The target is a glutamine amidotransferase domain-containing protein from leotiomyceta: MNLKTQQQPFRIAILECDTPLPQTKAKFHGYGGVFEFLLRAGAKALGRPDLVDPETGFEVSKWQVELEPDKYPDPDTIDAILITGSKHDSFADTPWINKLVDYTAMILSETKVRVIGVCFGHQIVGRALKAEVGRNPLGWEAAVNEVDLSPRGKELFGIDKLRIHQMHRDCVLFYPDGVEELGSSPVCKVQGMYSPKRLMTVQGHPEFNKEIMDEIVKTRHATGIFDDEAYNEHVKKVDLPHDGLIVSQAFWRFLLEK

The starting design is an 84-residue minibinder: SSLVKQVFSPEEYERRVKQFFDYFKWFLERGLPLEEAKEFILEALKSMIRRHAKRNGYDVSEYDVEEMAKEVLRRLVRLLREAQ

The two are predicted to dock like this:
Amino acid sequence: MNLKTQQQPFRIAILECDTPLPQTKAKFHGYGGVFEFLLRAGAKALGRPDLVDPETGFEVSKWQVELEPDKYPDPDTIDAILITGSKHDSFADTPWINKLVDYTAMILSETKVRVIGVCFGHQIVGRALKAEVGRNPLGWEAAVNEVDLSPRGKELFGIDKLRIHQMHRDCVLFYPDGVEELGSSPVCKVQGMYSPKRLMTVQGHPEFNKEIMDEIVKTRHATGIFDDEAYNEHVKKVDLPHDGLIVSQAFWRFLLEK
Amino acid sequence: SSLVKQVFSPEEYERRVKQFFDYFKWFLERGLPLEEAKEFILEALKSMIRRHAKRNGYDVSEYDVEEMAKEVLRRLVRLLREAQ
Repeated sequence: MNLKTQQQPFRIAILECDTPLPQTKAKFHGYGGVFEFLLRAGAKALGRPDLVDPETGFEVSKWQVELEPDKYPDPDTIDAILITGSKHDSFADTPWINKLVDYTAMILSETKVRVIGVCFGHQIVGRALKAEVGRNPLGWEAAVNEVDLSPRGKELFGIDKLRIHQMHRDCVLFYPDGVEELGSSPVCKVQGMYSPKRLMTVQGHPEFNKEIMDEIVKTRHATGIFDDEAYNEHVKKVDLPHDGLIVSQAFWRFLLEK
Repeated sequence: SSLVKQVFSPEEYERRVKQFFDYFKWFLERGLPLEEAKEFILEALKSMIRRHAKRNGYDVSEYDVEEMAKEVLRRLVRLLREAQ
């Protein structure tokens, strides 16, 4: 008898909330591919193949909740969801966004499925927990920035300050009930939320690198979202060291909590 | 008495006041001018009231939403003055 055939891979449904820009899409085929790459790198760096083998210990399904809003994973078929970033306004009264909020709230209140939220996904979790999301009057936070970690954040990430790619102008305004604070930045009070065995979120993008950020910043400059001054300031910071891999390892420790 | 207290339970009202007061102070500590902070907090309060009313089946007009938000904001300003 081979006991390894009785092990099931950890089943992660990635809820794709946007389509990446052309160069990123060509390399990764979608944000699901970007996050699958990040999760595999984190499993490798965690160095615990007995808990999650980087190649065989998990499997990913990808759900285009923006483009196919009638198709959501059955909670009984998955162990976790990961909600991706998006260019869309998470606070919008848009049918597919409201459905995503409602699904996330149901997952958190009625199931044992664990939730990871990144950027837009962080804000969706905030809405599902009845926090408010809105446009930040302090402006954009873009490229690599430092997050001042809470005591729990320092414990979970294993570092004093988190360096992470940012690309947002909207924020969760305050921490909802029932979560622990992970940290803040000078312009964003709510940089991450944690509840053991239930949810872990970050406002920043552990999945972004220089190439992905270069494409986004250039496109936003070309379309007028960033003026020349904002563009020049942000492009200086896209190649700074960042802790995306540390975040991915923390995601795995969270997903594996008992 | 006031419409906001008809739409929110006393416990939920006080929880919302604390949440928005903490955020109001956070902006001021970051150097946002008081009048700009008030404008952003007012819009956030209106958004919260709309969502709360929809979730709980209350039928409120945009005029009612604005008046409720202004009432809460006046309380936040009073709390700020008392804390100084």

The site consists mostly of target loops. Pro137, Leu138, Leu173 and Phe174 offer a nonpolar surface, while Asp93, Arg127, Lys130, Glu132, Asp177 and Lys189 supply charges. The binder meets them with helices 2 and 3 and the loop between. All structures and outcomes here are computed, and none comes from an assay.

Each variant is built on the incumbent, the best design so far. Mutations are always in the binder.

## Variant 1

For Arg15→Lys, Arg30→Asp and Arg55→Lys, the predicted verdict is greatly impaired binding. No reliable placement on the target emerges. In the incumbent, Arg15 pairs with target Asp177, Arg55 rests against Lys130, and Arg30 lies on Leu138 while hydrogen-bonding to the Pro186 backbone. Aspartate lacks arginine's reach and hydrogen-bond donors, making it a plausible but unproven culprit.

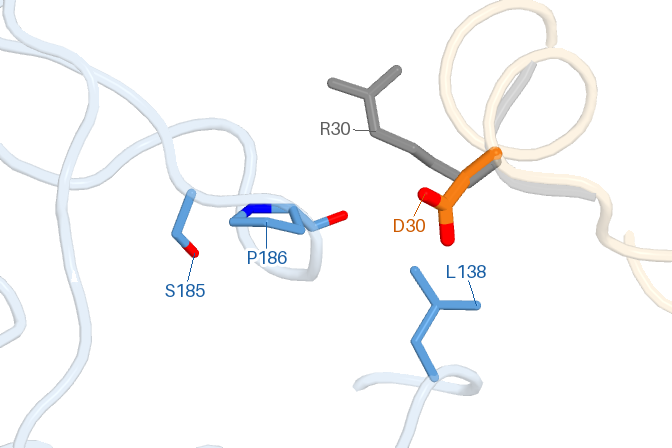
Arg30→Asp laid onto the earlier design's pose near target Leu138, Ser185 and Pro186, with the old side chain gray, the new one orange and target residues blue. These views use one predicted model apiece and draw its polar contacts as dashes; the description keeps to bonds found in a majority of the models.

## Variant 2

After Tyr23→Gln, Phe27→Asn and Arg30→Asn, all in helix 2, predicted binding is reduced. Position 23 keeps target Leu173 but loses Lys189. Asn27 only grazes Pro137, where phenylalanine covered Pro137 and Leu138, and Asn30 scarcely reaches Leu138 or Pro186. Smaller polar side chains probably cover this nonpolar patch poorly.

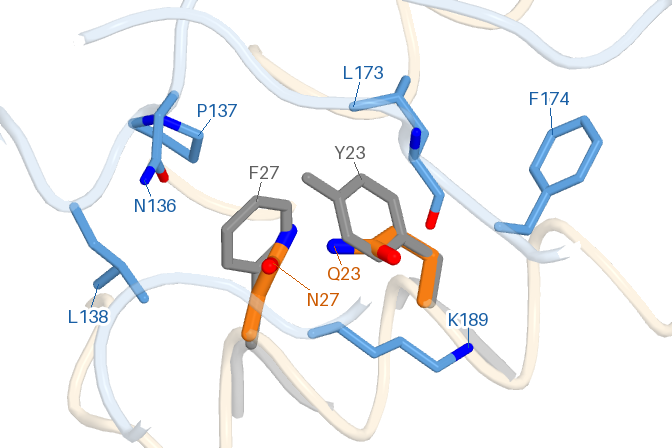
Tyr23→Gln and Phe27→Asn with target Pro137, Leu138, Leu173 and Lys189.

## Variant 3

Relative to the incumbent, Leu32→Val, Arg51→Val and Lys54→Arg greatly weaken the predicted association. The complex cannot be modelled with confidence. Originally, the loop residue Leu32 covers target Pro137 and Leu138, Lys54 pairs with Asp93, and Arg51 bonds to Glu132 and the Phe91 backbone. Valine can make neither of those bonds, though the mutations' effects cannot be separated.

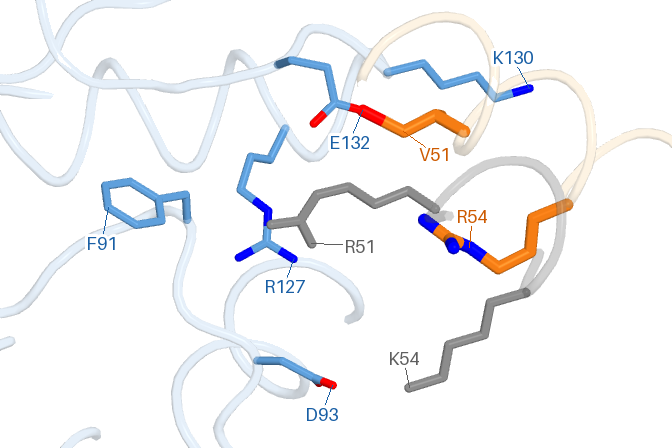
Arg51→Val and Lys54→Arg with target Phe91, Asp93 and Glu132.

## Variant 4

The Ala44→Phe variant underperforms the incumbent in predicted binding. Alanine, in helix 3, hardly reaches target Glu132 and Leu173, whereas the ring settles against Gly134 and Leu173. However, binder Arg16 loses its hydrogen bond to the Lys130 backbone, Ser47 its bond to Glu132, and Phe27 its contact with Leu138. With these neighbours, the added bulk seems to cost more than it gains.

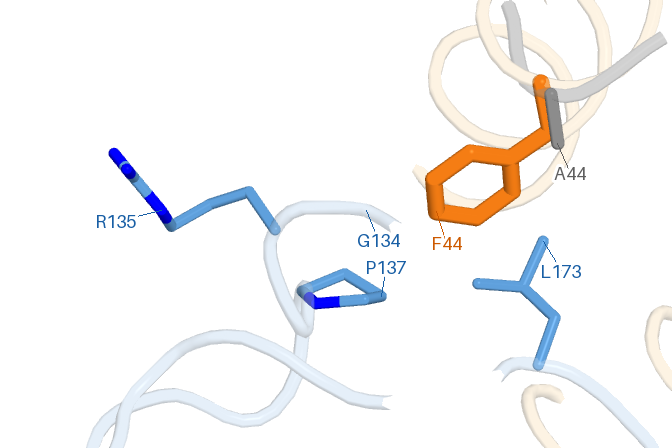
Ala44→Phe beside target Gly134 and Leu173.

## Variant 5

For Phe40→Gln, Arg51→Glu and Lys54→Arg, the computed verdict is a much poorer binder. Gln40 still touches target Pro137. Glu51 pairs with Arg127, formerly a like-charged neighbour, but gives up Phe91 and Glu132. Arg54 leaves Asp93 for Asn98 and Asp102, also nearing Arg127, and binder Phe27 loses Leu138. New salt bridges need not compensate for the contacts they replace.

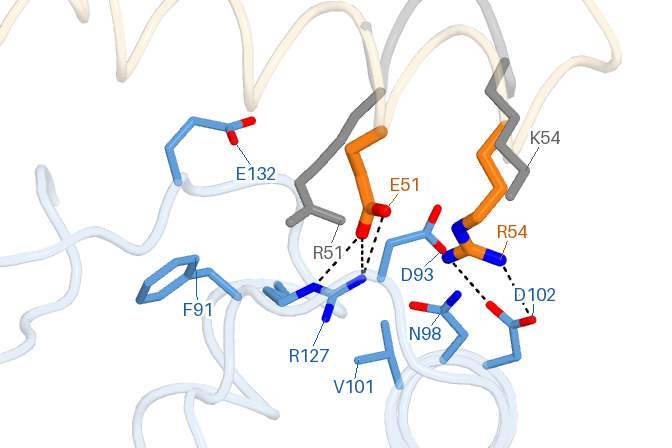
Arg51→Glu and Lys54→Arg with target Asp93, Asp102, Arg127 and Glu132.

## Variant 6

Following Arg30→Ala, Phe40→Tyr and Arg51→Tyr, expected binding falls sharply. No dependable pose is found. The mutations remove two arginines that hydrogen-bond to the target backbone and add a hydroxyl to the ring that sat on target Pro137. Any of these could contribute.

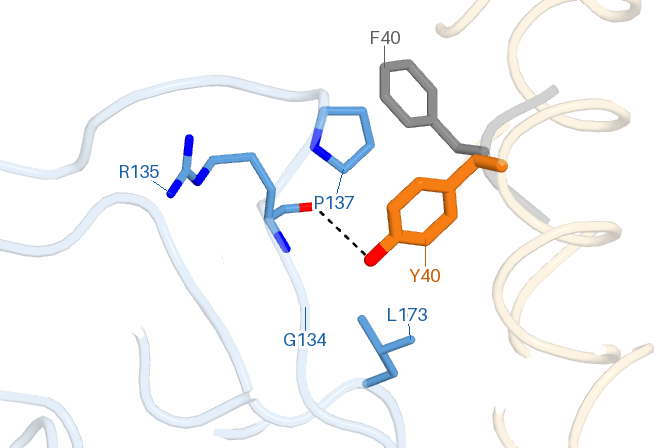
Phe40→Tyr near target Gly134, Pro137 and Leu173.

## Variant 7

Compared with the incumbent, Tyr23→Gln, Arg30→Leu and Phe40→His weaken the modelled association. Gln23 touches target Leu173 and hydrogen-bonds to Lys189, and His40 keeps Pro137. Leu30 retains Leu138 but cannot bond to the Pro186 backbone. Binder Arg51 gains packing against Phe91, yet Trp26 and Phe27 both leave Leu138, suggesting a looser fit along helix 2.

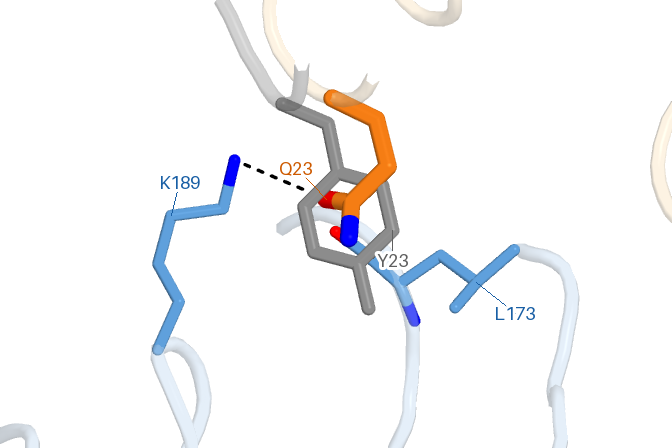
Tyr23→Gln with target Leu173 and Lys189.

## Variant 8

The Arg55→Asp variant is predicted to bind less well than the incumbent. Arginine, in helix 3, lies against target Lys130 despite their like charges, and aspartate forms a salt bridge there instead. Meanwhile, binder Arg51 loses its hydrogen bond to the Phe91 backbone. That bond and the long side chain's packing may be worth more than the new charge pair.

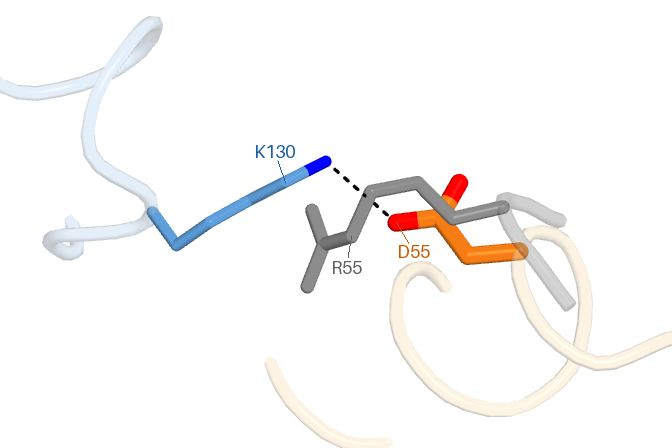
Arg55→Asp beside target Lys130.

## Variant 9

With Arg16→Leu, Phe40→Glu and Arg51→Gln, the predicted verdict is severe impairment. The binder's position is left uncertain. Leucine cannot reproduce Arg16's hydrogen bond to the target's Lys130 backbone, glutamate puts a charge where a ring met Pro137, and glutamine cannot form a salt bridge with Glu132.

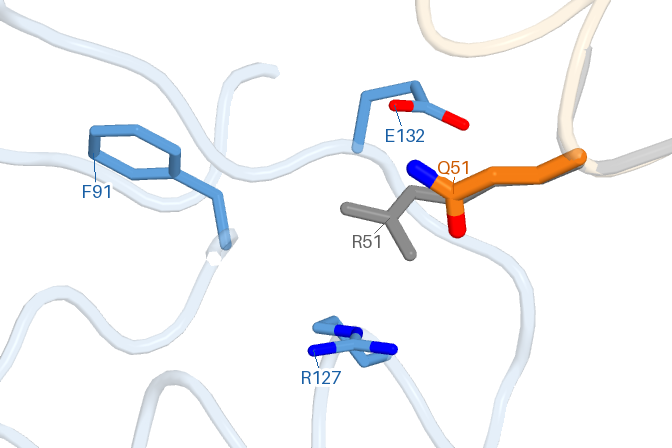
Arg51→Gln laid onto the earlier design's pose near target Phe91, Arg127 and Glu132.

## Variant 10

After Tyr23→His, Leu32→Gln and Phe40→Met, computed binding is greatly reduced. His23 touches target Leu173 and hydrogen-bonds to its backbone, but loses Lys189. Gln32 and Met40 both keep Pro137, while Gln32 and binder Trp26 lose Leu138. Uncovering that leucine may contribute, although these modest changes hardly explain so large a drop.

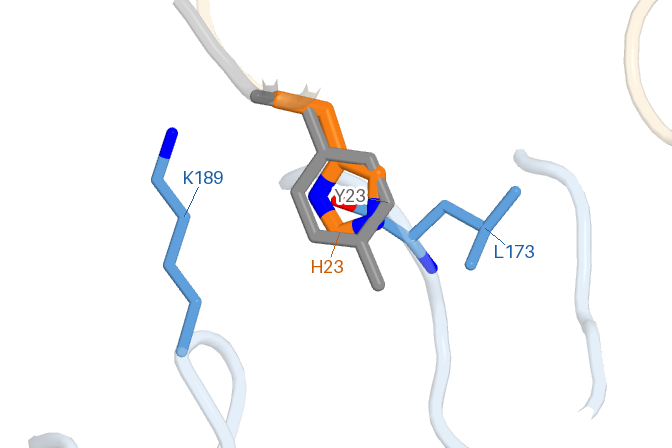
Tyr23→His with target Leu173 and Lys189.

## Variant 11

Relative to the incumbent, Tyr23→Leu strengthens the predicted association. Leucine keeps target Leu173 and gives up Lys189. A compact nonpolar side chain may fit against Leu173 better than tyrosine or the polar replacements tried earlier, though the contacts alone do not explain the gain. The Leu23 design becomes the incumbent.

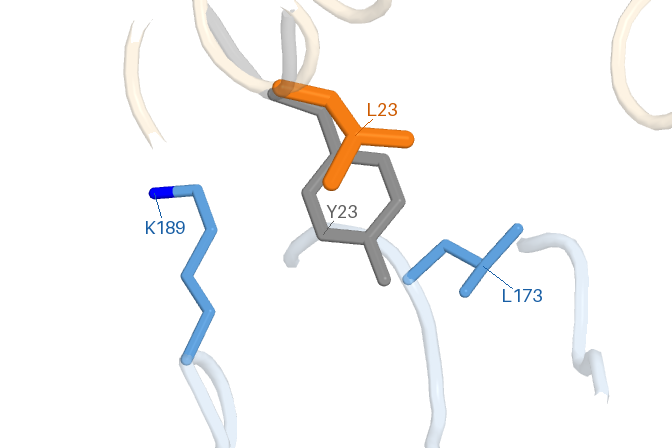
Tyr23→Leu with target Leu173 and Lys189.

## Variant 12

The Leu32→Ile variant roughly matches the incumbent in expected binding. Both isomers reach from the binder's loop to target Pro137 and Leu138, so the position of the branch seems to matter little. Leu32 stays.

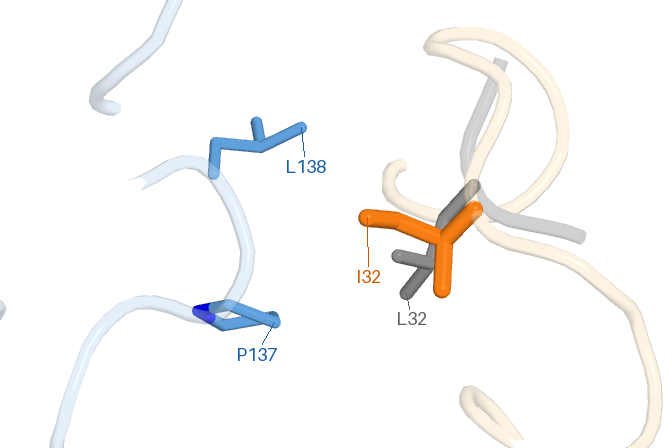
Leu32→Ile beside target Pro137 and Leu138.

## Variant 13

For Gln19→Asn, Leu23→Tyr and Trp26→Phe, the modelled verdict is much weaker binding. Asn19 still meets target Phe174, and Tyr23 meets Leu173. Tryptophan spanned Leu138 and Pro186 through Lys189, but the smaller ring keeps only Val187 through Lys189. Binder Phe40 also loses a contact with Leu173. Reduced coverage probably adds to the cost of undoing Leu23.

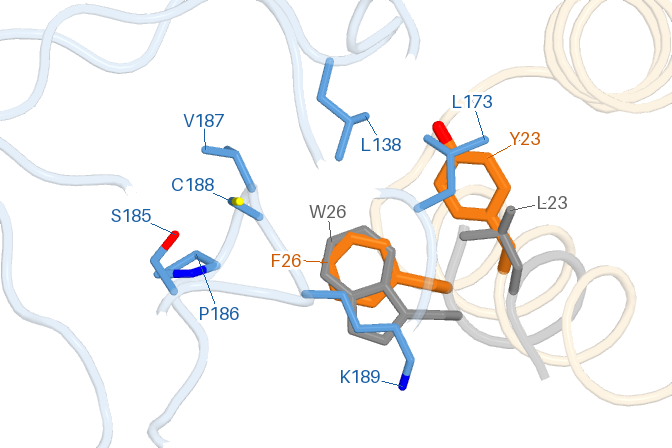
Trp26→Phe and Leu23→Tyr with target Leu138, Leu173 and Pro186 through Lys189.

## Variant 14

After Arg51→Gly, predicted binding declines. In the incumbent, this helix 3 arginine hydrogen-bonds to the target's Phe91 backbone and lies against Arg127, whereas glycine makes no lasting contact. Binder Arg16 trades the Lys130 backbone for a salt bridge with Glu132, and Ser47 loses its bond to Glu132. This lone mutation suggests that Arg51 helps anchor the region, though glycine may also destabilize the helix.

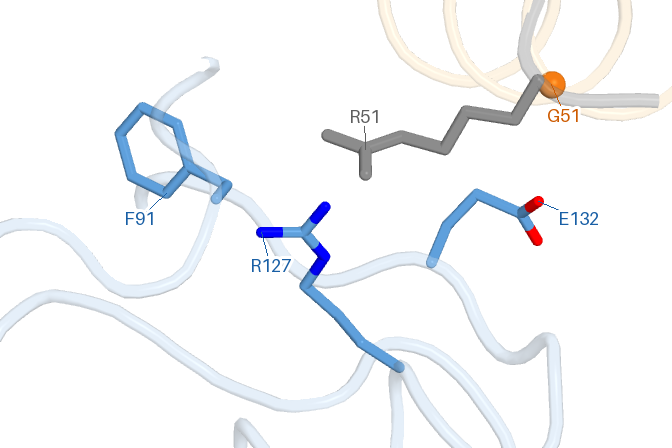
Arg51→Gly with target Phe91, Arg127 and Glu132.

## Variant 15

Compared with the incumbent, Ala44→Phe, Ser47→Arg and Met48→Tyr strengthen the computed association. Phe44 again meets target Gly134 and Leu173. Where serine hydrogen-bonded to Glu132, Arg47 lies along Phe91 and Glu132 and bonds to the Val133 backbone. Position 48 exchanges Glu132 for Phe174, an aromatic partner for tyrosine.

Elsewhere, binder Arg16 switches from the Lys130 backbone to Asp177, Gln19 bonds to the Tyr175 backbone, and Arg51 pairs with Asp93, while Phe40 loses Leu173. Phe44 was unfavorable alone on the starting design, so its value may depend on its neighbours, or the other two mutations may outweigh its cost. All three are kept.

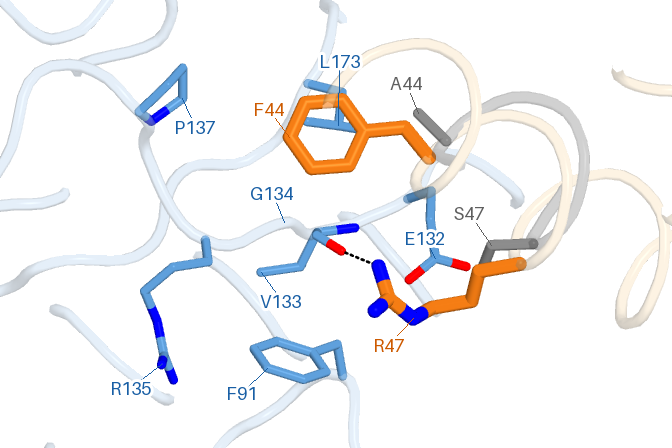
Ser47→Arg and Ala44→Phe with target Phe91, Glu132, Val133, Gly134 and Leu173.

## What the target wants

The best design carries Tyr23→Leu, Ala44→Phe, Ser47→Arg and Met48→Tyr. It has a confidently modelled interface and is predicted to bind far better than the start: SSLVKQVFSPEEYERRVKQFFDLFKWFLERGLPLEEAKEFILEFLKRYIRRHAKRNGYDVSEYDVEEMAKEVLRRLVRLLREAQ

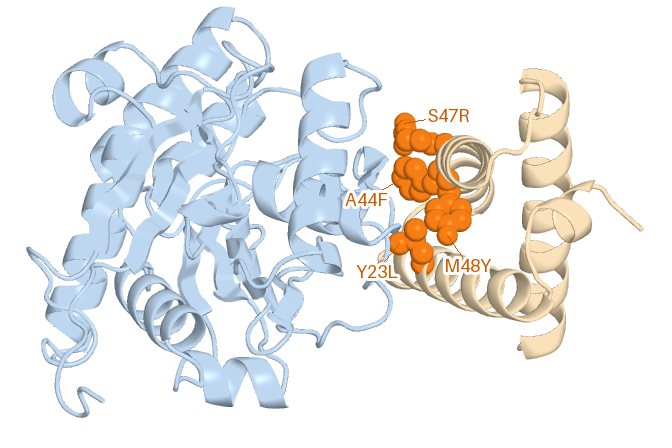
The final complex, with the target pale blue, the binder pale orange and side chains that differ from the start as orange spheres.

The predictions favor broad nonpolar coverage. Binder Phe27, Leu32 and Phe40 gather around target Pro137, with Phe27 also on Leu138 and isoleucine tolerated at 32. Leucine is preferred to tyrosine at 23, against Leu173. Binder Trp26 lies on Cys188 and Lys189, and Gln19 and Phe20 on Phe174. Phe44, Arg47 and Tyr48 are supported only as a set.

Around this patch, the predictions favor long arginines that bond to acidic groups or backbone: binder Arg15 and Arg16 with target Asp177, Arg30 with Pro186, and Arg51 with Phe91, Asp93 and Glu132. Single mutations argue against stripping away Arg51, reversing the charge of Arg55 beside target Lys130, or adding Phe44 alone. Combined mutations argue, less decisively, against shortening Arg30 or putting smaller or polar side chains on the nonpolar patch.